The site on coatomer subunit zeta from Saponaria officinalis posed a problem of mixed chemistry. Nonpolar side chains from helices, strands and loops lay beside charged ones, and a nanobody had to accommodate both.

Target sequence: MAYRDLTPLVKNILLLDSEGKRVAVKYYSDDWGTHAAKLAYEKSVFTKTQKTNARTEAEITMFDNHIVIYKFVQDLHVFVTGGDDENELILDAVLQGFFDAVTLLLRNKVDKSEAL

Starting nanobody: EVQLVESGGGQVETGGSLRLSCQASGSISSMSVMAWFRQRPGKEREFVATIVPANDFITYGSSVKGRFTISRDNAKSTVYLQMNSLKPEDTAVYYCYAKRNGVESWGQGTQVTVSS

Folding the sequences together gives this model.
Amino acid sequence: MAYRDLTPLVKNILLLDSEGKRVAVKYYSDDWGTHAAKLAYEKSVFTKTQKTNARTEAEITMFDNHIVIYKFVQDLHVFVTGGDDENELILDAVLQGFFDAVTLLLRNKVDKSEAL
Amino acid sequence: EVQLVESGGGQVETGGSLRLSCQASGSISSMSVMAWFRQRPGKEREFVATIVPANDFITYGSSVKGRFTISRDNAKSTVYLQMNSLKPEDTAVYYCYAKRNGVESWGQGTQVTVSS
Repeated sequence: MAYRDLTPLVKNILLLDSEGKRVAVKYYSDDWGTHAAKLAYEKSVFTKTQKTNARTEAEITMFDNHIVIYKFVQDLHVFVTGGDDENELILDAVLQGFFDAVTLLLRNKVDKSEAL
Repeated sequence: EVQLVESGGGQVETGGSLRLSCQASGSISSMSVMAWFRQRPGKEREFVATIVPANDFITYGSSVKGRFTISRDNAKSTVYLQMNSLKPEDTAVYYCYAKRNGVESWGQGTQVTVSS
């Protein structure tokens, strides 16, 4: 059995709406120790990325000691965060899978919050 | 394009169990997402479960959560759906889904019938 939770390759997965509000989130690491720290991170990621054209290709940006790879679908902004030393190709594979899962569920009328 | 072949369907009494199999023509690790859907008589197709092979992220539909388990066996290029505590409302044709390199594929479906 893989112990992904002990040394997570992915530190969080975020699904934010077009106003930057939390639709669904999952945090796998202790890097954000309080609810306030999580909300502050979500706001920062949204603010830095909201003007980019991430609809056809995933985009990559850096925050302190984190790599964020992201893509937009409909009114949703999908983010995957890893450490600054992670392999970007592995993070891209995770983002692509998560993006495709969300896209599939939205097309089949599953509630956005259930994607996580 | 990925070929998907479902098997393991059949008739079972309420409270029983079945395991569905979906054999893919390619490696599970090459898929961005795999999923199970079902179509009950007279209803539109509905989501059952997804798996993201890159990090084993799994989502279940609310009606099956806690009773069904999606899993995979990379060596056999197969994804499974273990269905426990079956109810008459689980009677449906179950479809396997995969997406690889932007291309979606569906299986032919396998019938599950749960008798009271």

All structures and outcomes here came from computed predictions, with no affinity measured. Each mutant was built on and compared with the template, the best design up to that point.

The first edit was V33->A in CDR1, where valine rested against target D100 and A101. The predicted binding outcome was a large loss. No reliable pose emerged, so contacts could not explain it, though the starting interface may have depended on valine's extra bulk.

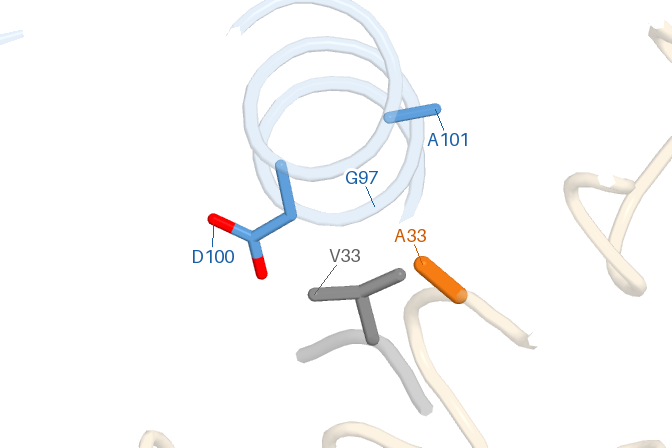
V33->A, with the old side chain in gray, the new one in orange and target G97, D100 and A101 in blue. Here and below, any dashes link polar atoms that lie close in one sampled model; the text counts only contacts that most of the models share.

T59->L in CDR2 came with Y97->D in CDR3. Threonine had hydrogen-bonded to the backbone of target A115, and tyrosine had leaned on target L104. With these edits, modelled binding appeared diminished. Leucine reached target A101, L105 and L116, while aspartate only grazed L104 and R107. Losing the hydrogen bond or the aromatic cover may have outweighed the new packing.

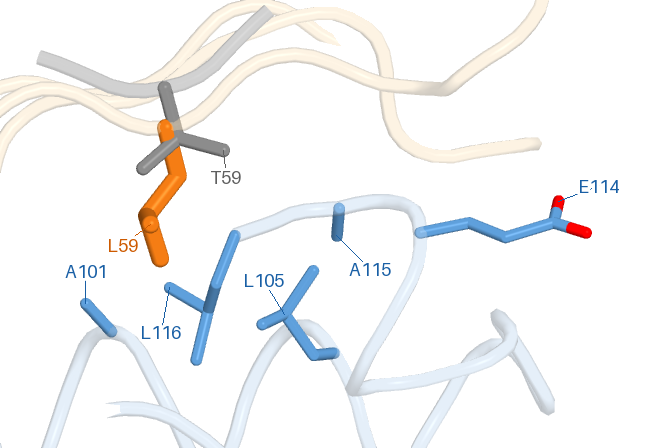
T59->L beside target A101, L105, A115 and L116.

N55->I replaced a CDR2 asparagine that touched target V94. The model said this strengthened the interface, and the mutant became the template. Isoleucine contacted target V10, I13 and V94, and its backbone hydrogen-bonded to target Y28. A branched hydrocarbon probably suited this nonpolar pocket better than an amide, which is costly to remove from water.

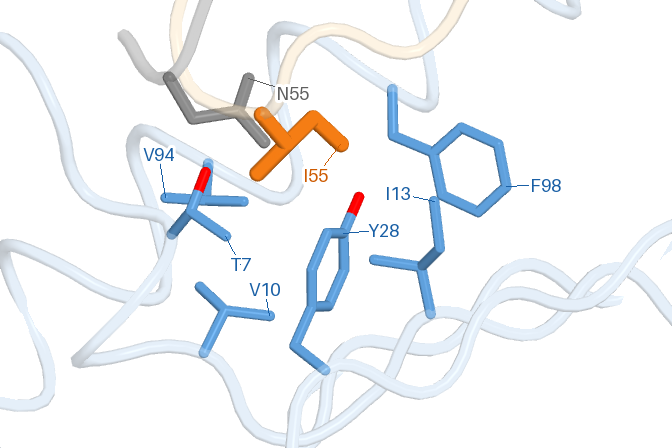
N55->I among target V10, I13, Y28, V94 and F98.

S30->I and M31->V changed CDR1 residues that had no lasting contact with the target. The computed verdict was beneficial, and both edits were carried forward. The pose shifted, with binder I30 meeting target L6 and binder V31 settling on target A93 and V94. Added nonpolar contact was the likely reason, though neither edit was tested alone.

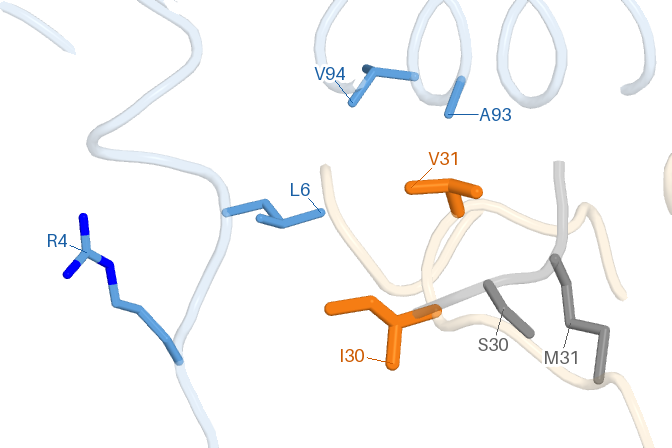
S30->I and M31->V near target L6, A93 and V94, with the old binder laid onto the new pose.

I55->Y was paired with R100->I in CDR3. Binder I55 lay against target I13 and V94, while binder R100 had no steady partner. Relative to the template, the predicted outcome was a large loss. Tyrosine touched much of the pocket and hydrogen-bonded to the backbone of target L6, but the pose moved and binder V33, F47 and V52 each lost contact with a partner. The ring may have been too bulky. Binder I100 remained unengaged, although removing a charge could also have mattered.

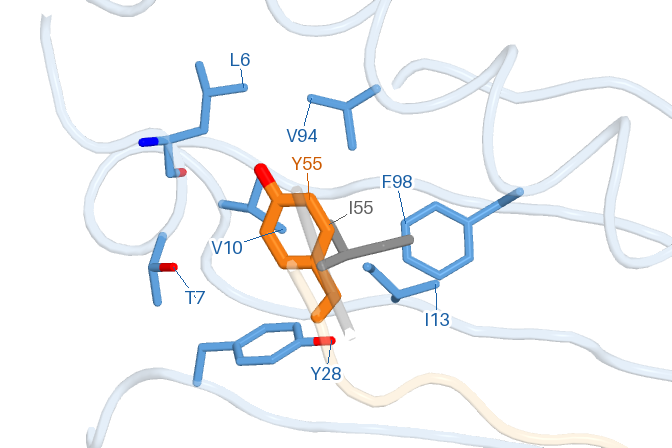
I55->Y among target L6, V10, I13, Y28, V94 and F98.

T50->A and I55->E both fell in CDR2, where threonine skimmed target L104 and L105 and isoleucine occupied the pocket at target I13 and V94. In their presence, predicted binding appeared greatly diminished. The model could not place the nanobody with confidence. Burying a carboxylate among nonpolar groups was a plausible cause, but the alanine's share was unknown.

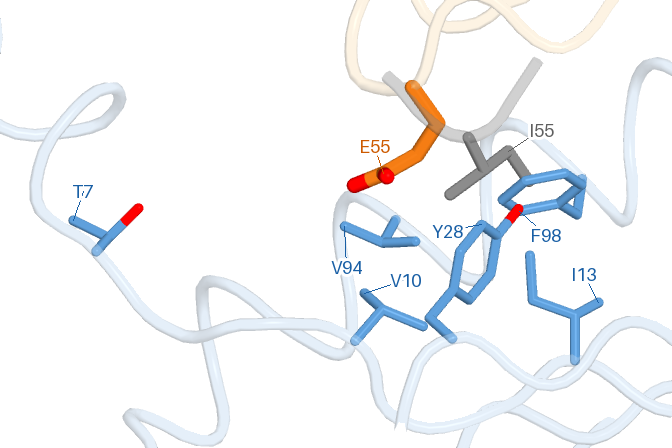
I55->E with target V10, I13, Y28, V94 and F98.

I55->L changed the same pocket residue, and K99->S replaced a CDR3 lysine that formed a salt bridge with target D100 but also sat near the positive target R107. The model said the interface stayed about as strong, and the template was unchanged. Leucine filled the pocket and kept the backbone bond to target Y28, while serine hardly reached D100. Relief of charge repulsion may have offset the lost salt bridge.

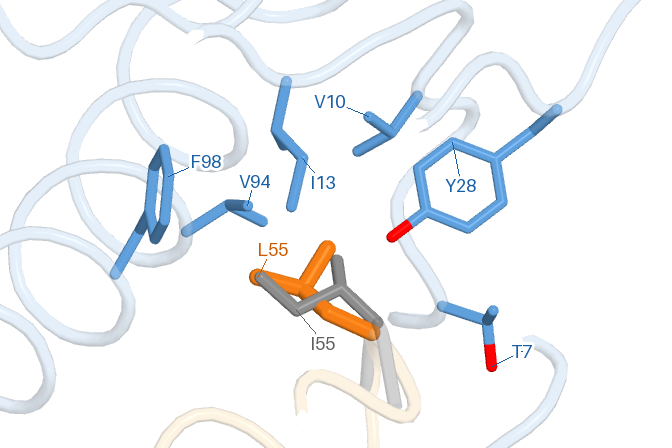
I55->L with target V10, I13, Y28, V94 and F98.

V33->A was tried again, together with T59->V. Binder V33 touched target D100 and A101, and binder T59 now lay on target L105 and A115. The predicted verdict was beneficial, and both edits entered the template. The new residues kept the same partners, and binder K99 no longer sat close to target R107. Replacing threonine's hydroxyl with a methyl plausibly suited its nonpolar neighbours, but the edits were not separated. An alanine that had been very costly in the starting design was acceptable in this setting.

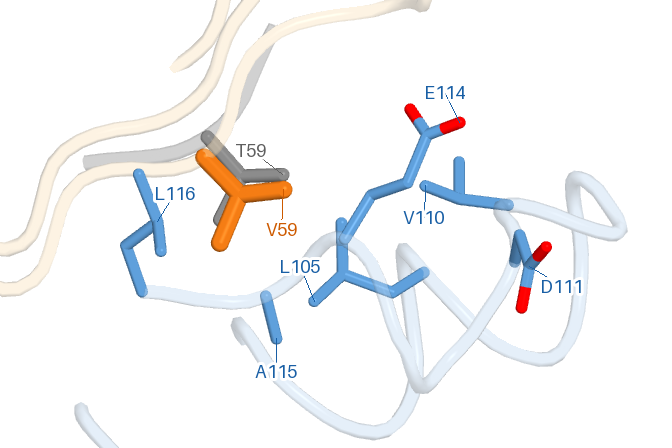
T59->V beside target L105, V110, A115 and L116.

A33->P and V59->T revisited those positions, with alanine on target D100 and A101 and valine on target L105 and A115. Against the template, the computed outcome was a loss. Proline retained only D100 and threonine only L105. Proline's backbone constraint, the restored hydroxyl, or both may have loosened the fit.

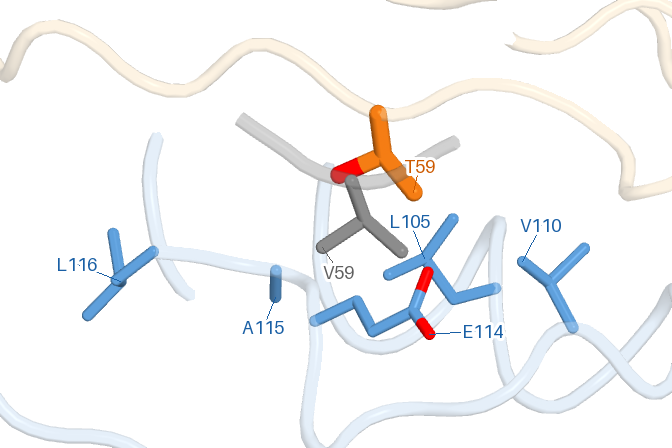
V59->T beside target L105, V110, A115 and L116.

A33->H and V59->L put larger side chains at the same spots, facing target D100 and A101 and target L105 and A115, respectively. With both present, modelled binding appeared much weaker. Histidine added target L104, leucine traded A115 for L116, and binder I55 lost target F98. The extra bulk may have pushed the nanobody out of its close fit.

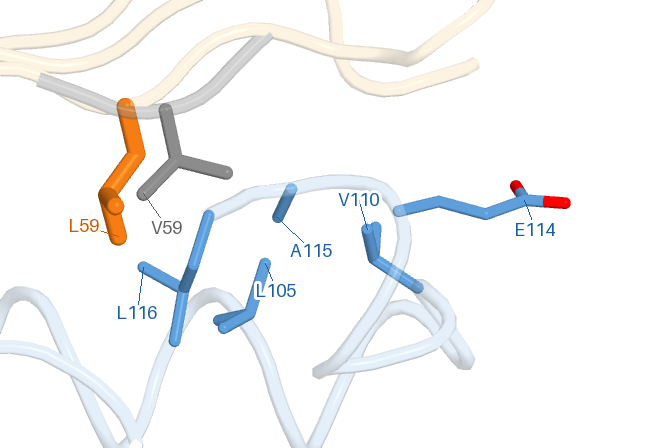
V59->L beside target L105, V110, A115 and L116.

F57->I in CDR2 was combined with K99->H. Phenylalanine had spanned target I13, F98, A101, V102 and L105, and lysine lay against target D100. The model said the pair severely weakened the interface. Isoleucine held only I13 and F98, histidine stayed on D100, and binder A33 came away from the target helix. The ring's lost reach seemed the likelier cause, though histidine could have contributed.

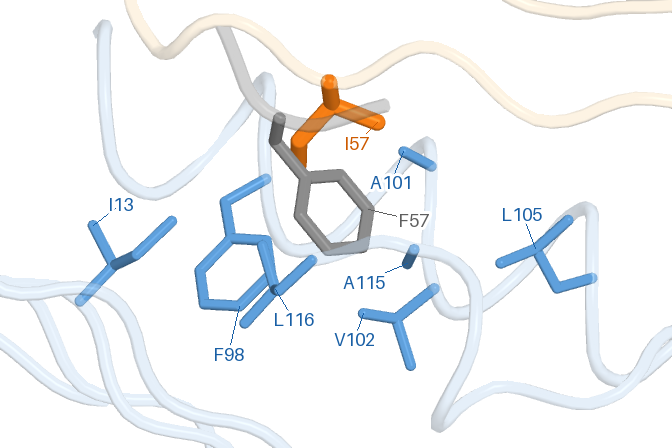
F57->I among target I13, F98, A101, V102 and L105.

V31->L lengthened the CDR1 side chain resting on target A93 and V94. The computed verdict was inconsequential, so valine stayed. Leucine met the same residues, suggesting room for an extra carbon but little to gain from it.

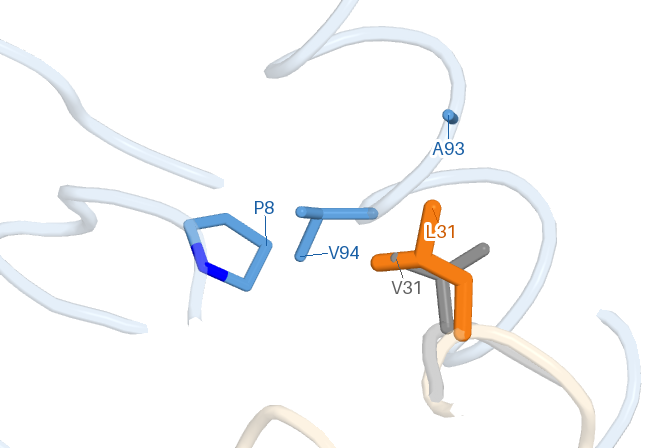
V31->L near target P8, A93 and V94.

I58->H altered a CDR2 residue that only brushed target L116. The predicted binding outcome was a loss. Histidine found no steady partner, and binder I55 lost target F98 while other contacts formed elsewhere. Direct contacts explained little, so an effect on the loop's shape was possible.

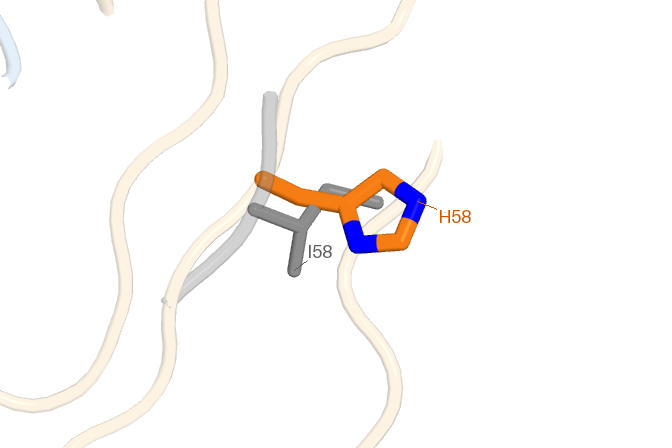
I58->H, with no target residue close enough to be drawn.

I55->L came next with D56->P. Isoleucine contacted target I13, Y28, V94 and F98, while the adjacent aspartate was just within reach of target K26. With these edits, predicted binding appeared sharply reduced. Leucine lacked both the F98 contact and the backbone bond to Y28, and proline merely grazed K26 and Y28. Since leucine had been tolerated in an earlier pairing, distortion of CDR2 by proline was a reasonable suspicion.

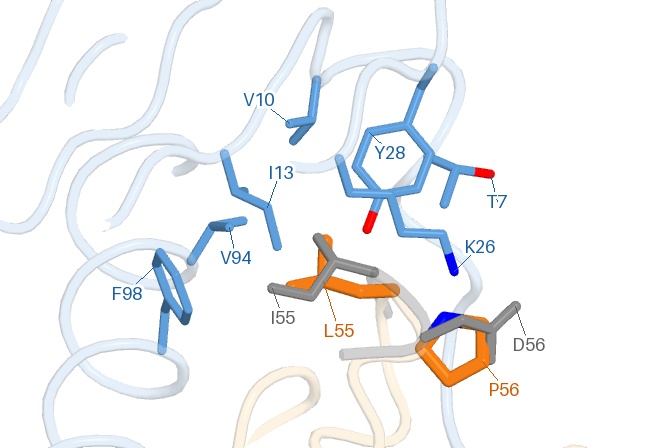
I55->L and D56->P near target I13, K26, Y28, V94 and F98.

F57->V was a single edit to the ring lying between target I13 and the helical stretch from F98 to L105. The model said it weakened the interface. Valine lost all of the ring's partners and touched only target L116. This supported the inference that a short branched side chain could not span that surface.

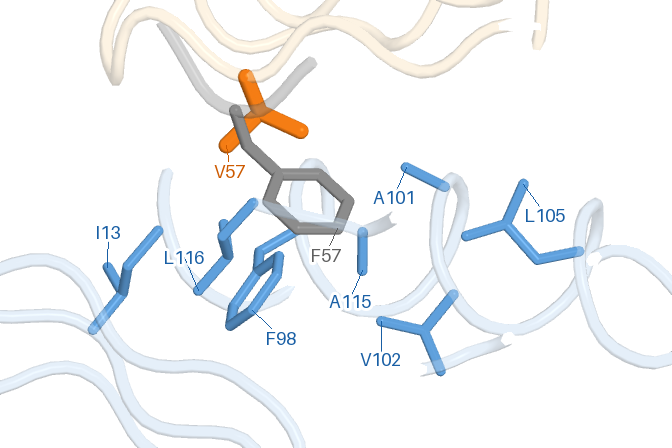
F57->V among target I13, F98, V102, L105 and L116.

V31->M and I55->N restored starting residues where valine met target A93 and V94 and isoleucine met target I13, Y28, V94 and F98. The predicted verdict was strongly detrimental. There was no trustworthy pose to inspect. The result fitted the earlier gain from isoleucine alone, although methionine's part could not be separated.

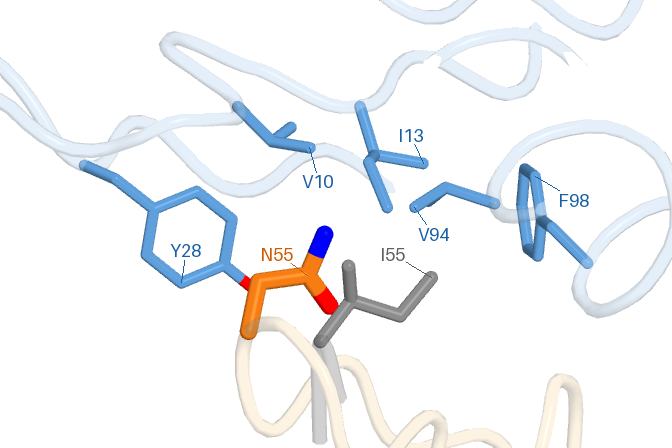
I55->N with target V10, I13, Y28, V94 and F98.

I55->L and F57->I changed CDR2 residues that shared target I13 and F98, with the ring also covering A101, V102 and L105. Compared with the template, the computed outcome was a large loss. Leucine kept most of its pocket contacts and the backbone bond, whereas binder I57 gave up target A101, V102 and L105 and picked up L116. The missing ring was again the likely cause.

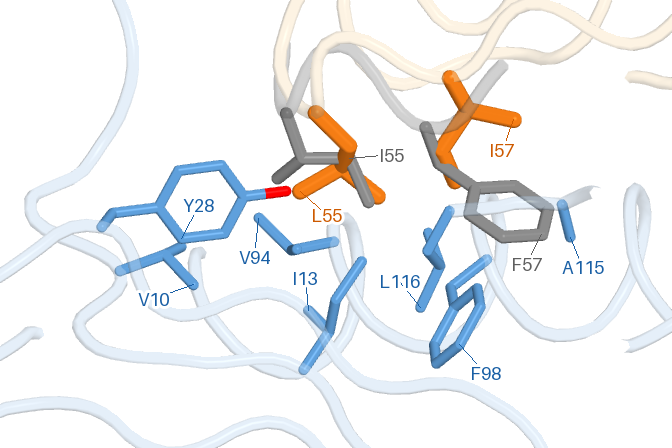
I55->L and F57->I near target I13, Y28, V94, F98 and L116.

The best design overall carried S30->I, M31->V, V33->A, N55->I and T59->V. It was predicted to be far better than the start, with a confidently modelled interface.

Final nanobody: EVQLVESGGGQVETGGSLRLSCQASGSISIVSAMAWFRQRPGKEREFVATIVPAIDFIVYGSSVKGRFTISRDNAKSTVYLQMNSLKPEDTAVYYCYAKRNGVESWGQGTQVTVSS

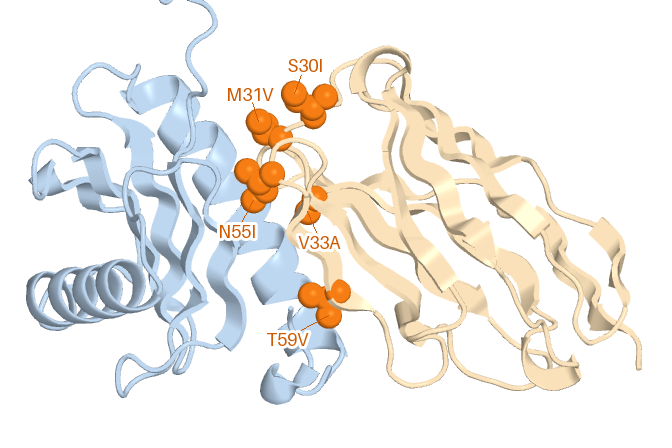
The whole final complex, with the target in pale blue, the binder in pale orange and side chains that differ from the start as orange spheres.

The predictions favored a binder anchored by nonpolar CDR2 side chains. Position 55 was best served by a medium aliphatic residue in the pocket of target I13, Y28, V94 and F98, with a backbone hydrogen bond to Y28. Position 57 called for phenylalanine reaching across to the helix, and position 59 for a compact valine on target L105 and A115. In CDR1, valine or leucine at 31 covered target A93 and V94, and alanine at 33 worked alongside the other retained edits. Around this core, binder F37 and F47 covered target L104, L105, N108 and V110, binder Y97 and E104 made polar bonds to target R107, and binder K99 lay against target D100.

The predictions disfavored shrinking binder F57 or putting histidine at 58. They also went against mutants with a polar, charged or bulky residue at 55, proline at 33 or 56, larger residues at 33 and 59, or aspartate at 97, although most of that evidence came from paired edits. Side chains that matched the available space fared better than those that simply touched more of the target.